# Fitting a minibinder to the acidic face of an XRE family regulator

How does a small protein grip a surface crowded with carboxylates? Those groups are comfortable in water, and covering them is costly unless the binder supplies polar partners. Our target, an XRE family transcriptional regulator from Micrococcales, posed that problem along a helical stretch where acidic and aliphatic side chains were interspersed, beside a loop of mixed chemistry.

The target sequence was: MPADTSVDVAALEARADSLVEAHEKLLDSLVRFRKKHGLTQADVAERMGVSQPTVAAFERYDANPTLSTIRRYALAVEVRLREEVVDDCCPGTPGACTGRRS

The starting design, an 80-residue minibinder, was: SRARADLNWLALEARLVRHLFERVMANYYTPENVRRALALIAEKDRQVRAILAGTRSEKFKALSRKILAMFKRYTEVLAQ

Predicted structure:
Amino acid sequence: MPADTSVDVAALEARADSLVEAHEKLLDSLVRFRKKHGLTQADVAERMGVSQPTVAAFERYDANPTLSTIRRYALAVEVRLREEVVDDCCPGTPGACTGRRS
Amino acid sequence: SRARADLNWLALEARLVRHLFERVMANYYTPENVRRALALIAEKDRQVRAILAGTRSEKFKALSRKILAMFKRYTEVLAQ
């Protein structure tokens, strides 16, 4: 049996770390812009059409909102989002991951 | 493959738990947040143990044991 994966575990862990960090930075940034724009949680709730406790839940340290909820919050706090996907298929070997095997 | 999916899941969940632990300790250390973090770690611990019990791969076993050791440490620190 081939190794249960052919994956470099250290690279996988770094990729997972990057994804978790990006999620946290996005949510933290959204809350910072709420504050920067002088909006209370109640103001955001009104703009989203939800209750204030729902906005408070979004701002908890362990929030895992849907993409739809993130977009609605972003609209309410008046920001735009730019998203970038960075290739991590073969970080040290450019061009080596041109085909996928399953 | 199921093996590849389990490995990816282990890596992502381990980092998520580590990050949440670090946030609680740094900025959100309240009785309520500690209880929530402990409950989350216990749930993920069960899931990792299920993968450990069901795998024949020494690589998966090693990773799962490493993750469980980190969860044990987080729990000890949070429970203080």

Every structure and every change in binding here was computed by a model, and none was measured. Each mutant was made from the running best and compared with it, beginning with the starting design.

## The binder's first helix

Applied to the running best, L12I, H19Y and S57H were together predicted to be binding-neutral. They moved an aliphatic branch point and exchanged an imidazole for a phenol in the binder's first helix, and enlarged a loop residue. Neither design could be placed reliably on the target, so contacts offered no explanation, and the replacements were dropped.

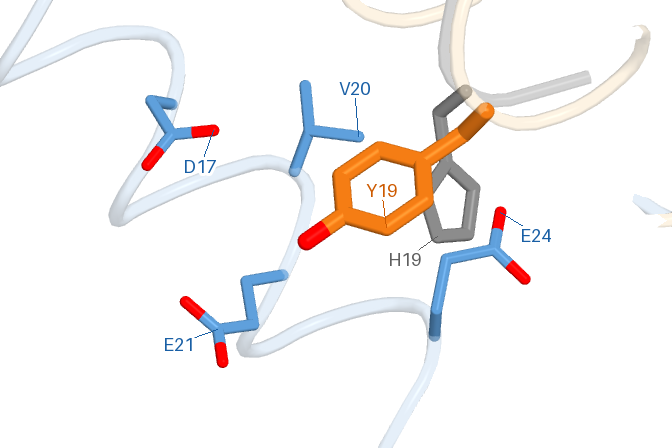
H19Y is shown with the old side chain in gray, the new one in orange, and target Asp17, Val20, Glu21 and Glu24 in blue. Here and below, any dashes link polar atoms that lie close in one sampled model; the text goes by what most predictions agree on, which may be fewer bonds.

Relative to the running best, R4N, L7Y and H19I seemed to disfavor complex formation in the model. The first helix lost a positive charge, gained a phenol and traded a polar ring for a hydrocarbon. With the binding geometry still uncertain, no single replacement could be blamed.

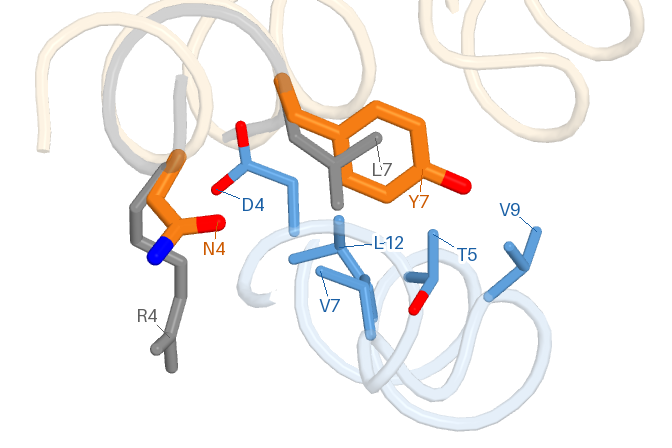
L7Y and R4N are shown with target Asp4, Thr5, Val7, Val9 and Leu12.

When R23N was introduced, the predicted complex was weaker. A long, positive side chain on the first helix became a short, neutral amide. Losing that charge plausibly reduced attraction to the acidic target, although there was no dependable structure in which to check.

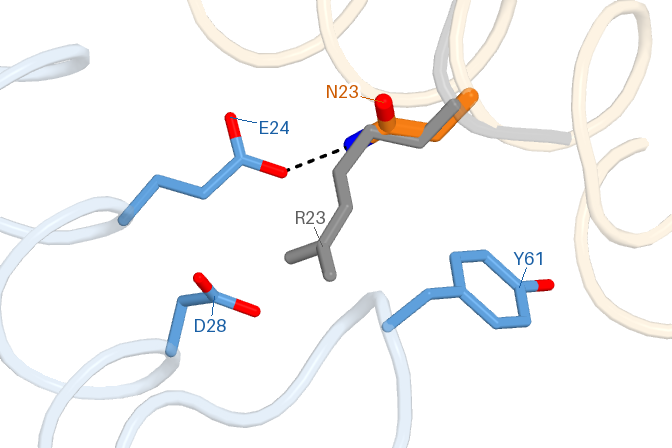
R23N is shown with target Glu24, Asp28 and Tyr61.

Computed affinity following A3I was maintained. The larger binder Ile3, near the start of the first helix, only grazed target Asp4, a carboxylate with little to offer extra hydrocarbon.

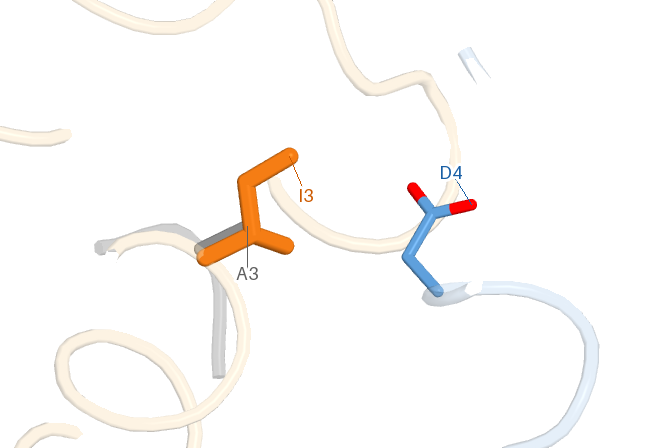
A3I is shown beside target Asp4.

Applied together, L7S, H19N and L20F were binding-neutral in the model. Two first-helix positions became smaller polar residues, and another became aromatic. The binder's placement remained unresolved, and opposing effects could have cancelled.

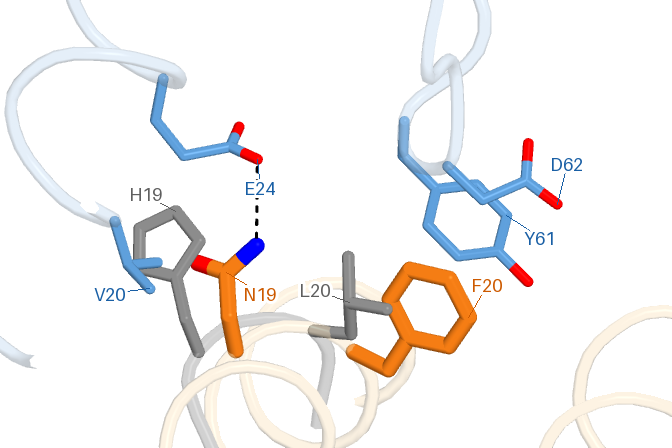
H19N and L20F are shown with target Val20, Glu24, Tyr61 and Asp62.

L16F seemed to leave predicted complex formation unaffected. The ring of binder Phe16, midway along the first helix, merely brushed target Val20, which suggested that little of its added surface was buried. The starting design remained the running best.

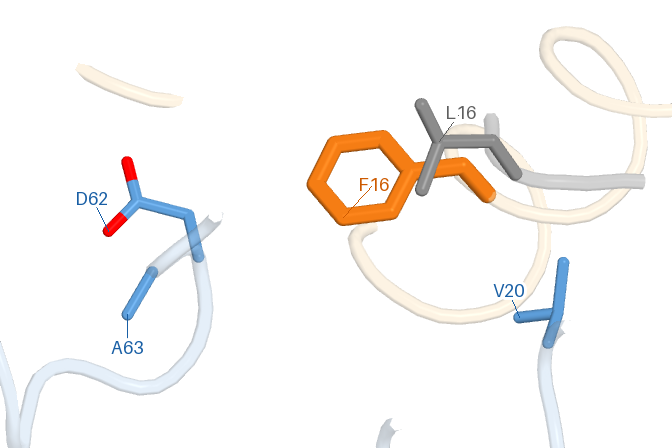
L16F is shown with target Val20, Asp62 and Ala63.

## The target's loop and amino-terminal segment

When V24L was introduced, the modelled complex was far tighter. Binder Leu24, toward the end of the first helix, rested against Tyr61 in the target's loop, whereas the valine design had lacked a reliable placement altogether. Leucine reaches one carbon farther than valine and is more comfortable in a helix, so it may have both reached the aromatic ring and steadied its own backbone. This mutant became the running best.

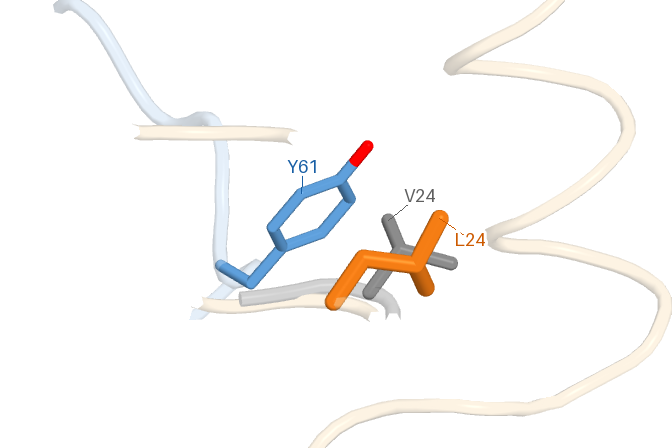
V24L is shown beside target Tyr61.

Predicted affinity following L7E, N8I and A37I, with that new running best as reference, was maintained. Binder Leu7 had lain against target Val7 and Leu12, while glutamate there found no lasting partner. Binder Ile8, however, settled against target Leu12, which the asparagine had only skimmed. In the second helix, binder Ile37 hardly reached target Tyr61, much like the alanine before it.

Elsewhere, binder Phe60 gained contact with target Val7 as binder Arg4 lost it, and binder Arg15 lost its salt bridge to target Glu13. The gains and losses may have balanced, and none of these replacements was kept.

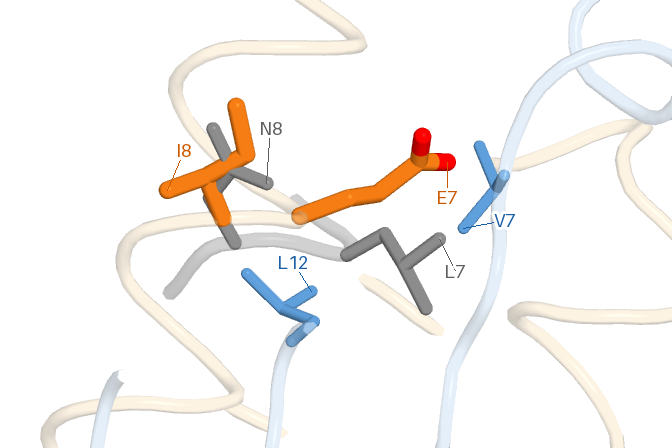
L7E and N8I are shown with target Val7 and Leu12.

Applied to the running best, E58P was computed to be binding-neutral. Neither residue at this binder position held a contact with the target. Proline usually disrupts helices, but here it sat at the beginning of the third helix, where its missing amide hydrogen probably mattered little. The running best stayed as it was.

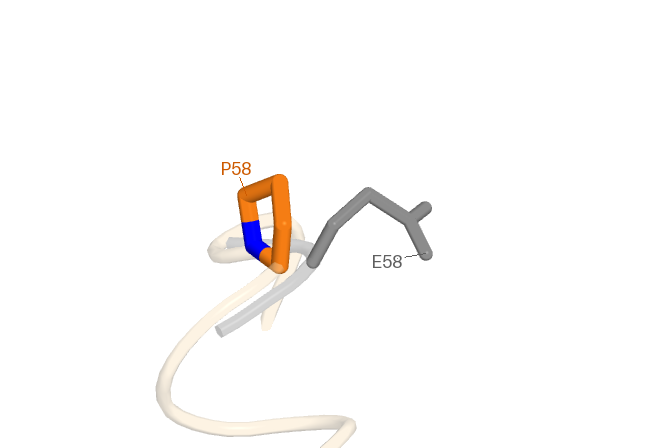
E58P is shown with no target residue near enough to be drawn.

## Across from the target's acidic helix

Relative to the running best, R15A seemed to favor complex formation in the model. Binder Arg15, on the first helix, had lain across target Glu13, Ala16 and Asp17, forming salt bridges with both acids. Alanine gave those up and nestled against target Ala16 and Val20, while binder Leu16 lost its packing against that valine.

Why would surrendering salt bridges help? Exposed ion pairs often repay little of the cost of shedding water and immobilizing a long side chain. A methyl group may simply have fitted this small hydrophobic patch better. R15A was carried forward.

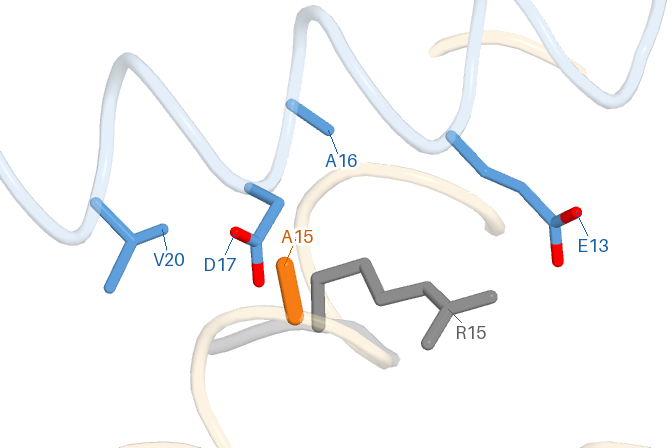
R15A is shown with target Glu13, Ala16, Asp17 and Val20.

When R23K was introduced, the predicted complex was about as tight as before. Binder Arg23 had leaned on target Glu24, paired with target Asp28 and hydrogen-bonded to the backbone of target Tyr61. Lysine formed salt bridges with both acids and touched the tyrosine, although binder His19 lost its hydrogen bond to target Glu24. Since asparagine had fared worse in the starting design, a long, positive side chain appeared to be what suited this position. Arginine stayed.

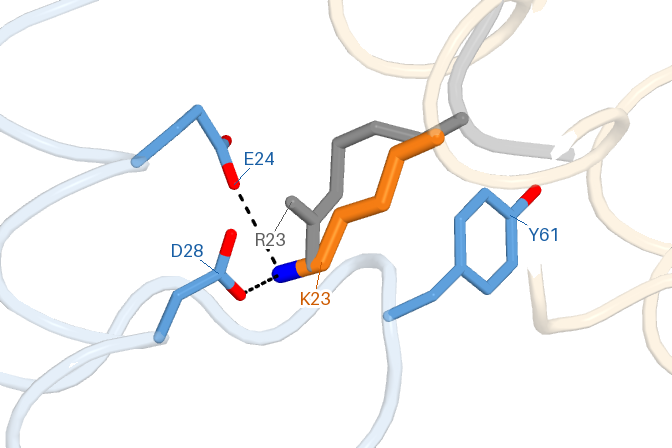
R23K is shown with target Glu24, Asp28 and Tyr61.

## Polar groups of the target's loop

Computed affinity following L16R increased over the running best. Binder Leu16 had been making only glancing contact with target Val20, whereas arginine donated a hydrogen bond to the backbone of target Asp62. Phenylalanine had made no appreciable difference here earlier, so the benefit probably came from a long reach and a charged, hydrogen-bonding tip more than from bulk. L16R joined the running best.

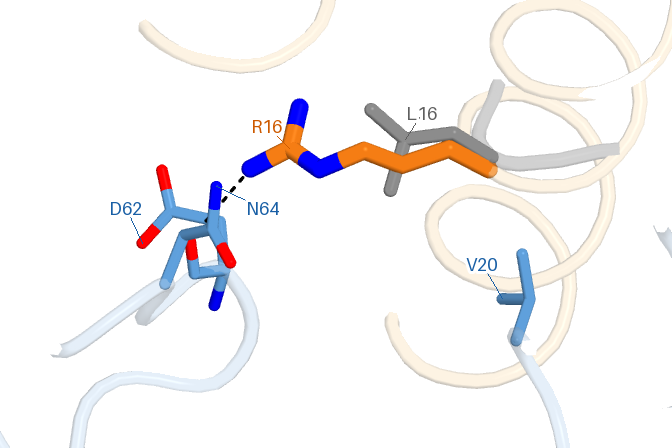
L16R is shown with target Val20, Asp62 and Asn64.

Applied to the running best, A37Q, E58P and F60V were predicted to favor binding. On the second helix, binder Gln37 hydrogen-bonded to target Tyr61, which alanine had scarcely reached. On the third, binder Pro58 brushed target Asp4, where the glutamate had held no contact, and binder Val60 gave up the phenylalanine's packing against that aspartate. Binder Lys59 also gained a hydrogen bond to the backbone of target Asp4, while binder Leu7 lost its packing against target Leu12.

The glutamine was a tempting explanation, since neither alanine nor isoleucine could supply its side-chain hydrogen bond and E58P alone had been neutral. But no mutant separated A37Q from F60V, so the credit belonged to the set, and all three were carried forward.

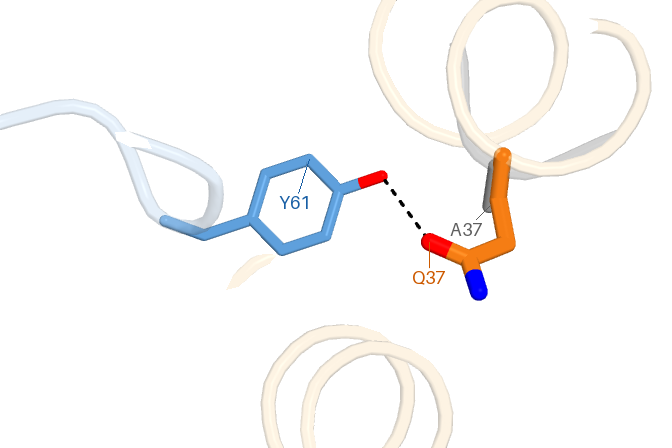
A37Q is shown beside target Tyr61.

## Around the target's amino terminus

Relative to the running best, N8T seemed to leave modelled complex formation unaffected. Threonine on the first helix, like the asparagine it replaced, only skimmed target Leu12. Nearby, binder Leu7 met target Val9, binder Ala11 met target Glu13, and the backbone of binder Lys59 hydrogen-bonded to target Asp4. These added contacts brought no evident benefit, and N8T was left behind.

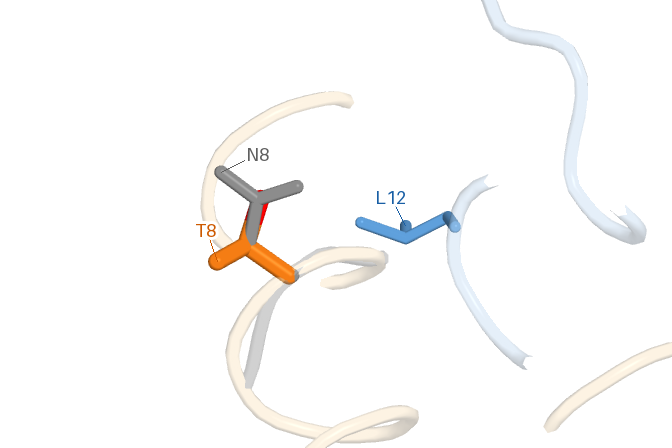
N8T is shown beside target Leu12.

When S57N was introduced, the complex was no different in predicted strength. Binder Ser57, in the loop before the third helix, had hydrogen-bonded to target Asp4, and asparagine bonded to the backbone of target Ala3 instead. Binder Ser1 picked up a hydrogen bond to target Asp4 as binder Lys59 lost its bond to that residue's backbone. It looked like an even exchange, and serine stayed.

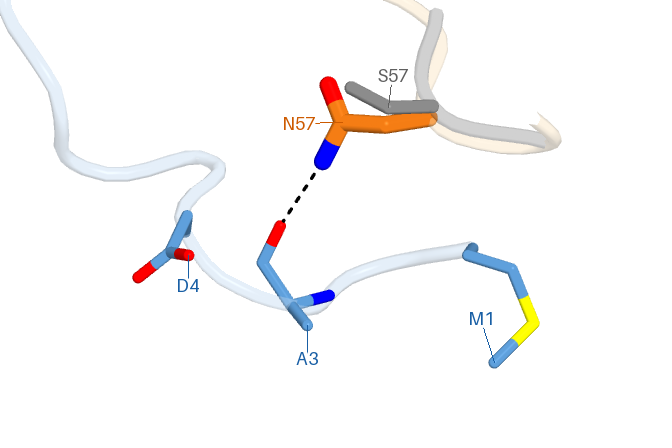
S57N is shown with target Met1, Ala3 and Asp4.

Expected affinity following K59I was maintained. Binder Lys59, on the third helix, had hydrogen-bonded to the backbone of target Asp4, Thr5 and Val7 and lain against target Asp4, Thr5 and Val9. Isoleucine kept only the packing against the aspartate and threonine, and binder Leu63 also lost contact with target Val9. Perhaps bonds so near the end of the target's chain were worth little more than bonds to water. The replacement was not kept.

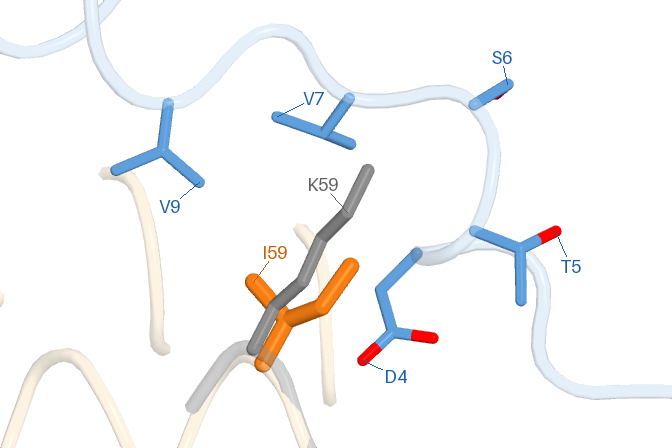
K59I is shown with target Asp4, Thr5, Ser6, Val7 and Val9.

## The binder's second helix

Applied to the running best, N33E was predicted to disfavor binding. Binder Asn33 had rested against target Tyr61 and hydrogen-bonded to it through its own backbone. Glutamate kept the packing but lost the bond. Binder Tyr28 also lost its contact with target Tyr61, and binder Arg23 its packing against target Glu24. A longer, negative side chain facing an acidic target may have unsettled this whole neighborhood, and asparagine was retained.

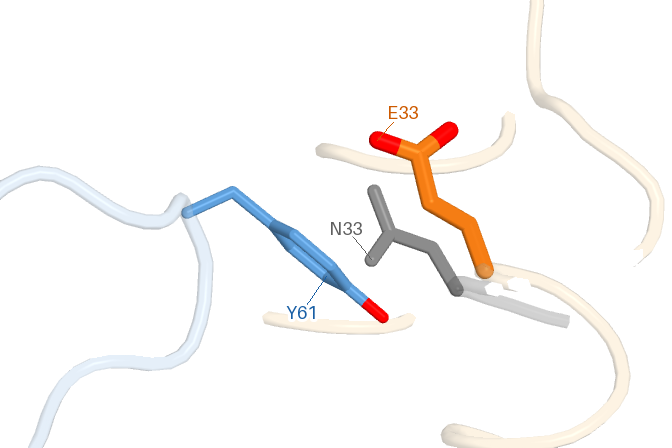
N33E is shown beside target Tyr61.

## The whole interface

The best design overall carried R15A, L16R, V24L, A37Q, E58P and F60V. It was predicted to bind far better than the starting design, and its interface was modelled with confidence.

Its sequence was: SRARADLNWLALEAARVRHLFERLMANYYTPENVRRQLALIAEKDRQVRAILAGTRSPKVKALSRKILAMFKRYTEVLAQ

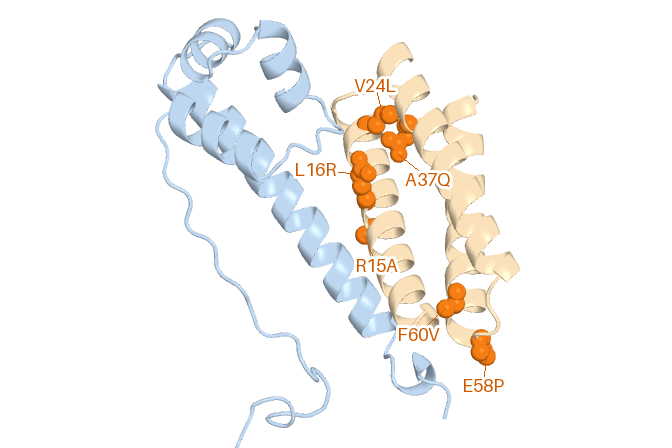
The whole final complex is shown with the target in pale blue, the binder in pale orange, and side chains that differ from the start as orange spheres.

So what did this target want? Above all, the predictions favored enclosing target Tyr61. Leucine at binder position 24 gave the one large gain, and binder Leu20, Tyr28 and Asn33 packed around the same residue, with binder Gln37 adding a hydrogen bond. Arginine was preferred at binder position 16, although its bond to the target's loop was not among the final model's contacts.

Along the target's helix, the predictions favored a small side chain at binder position 15, against target Ala16 and Val20, and a long, positive one at binder position 23, near target Glu24 and Asp28. Binder Arg18, His19, Arg36 and Lys66 supplied further partners for the target's acids, though none was tested alone. Contacts around the target's amino terminus tolerated more varied chemistry.

The choices to avoid, as modelled, were valine at binder position 24, a bulky arginine at 15, a short neutral amide at 23 and a carboxylate at 33. Even on this acidic surface, positive charge was favored only at particular positions, alongside a close hydrophobic fit.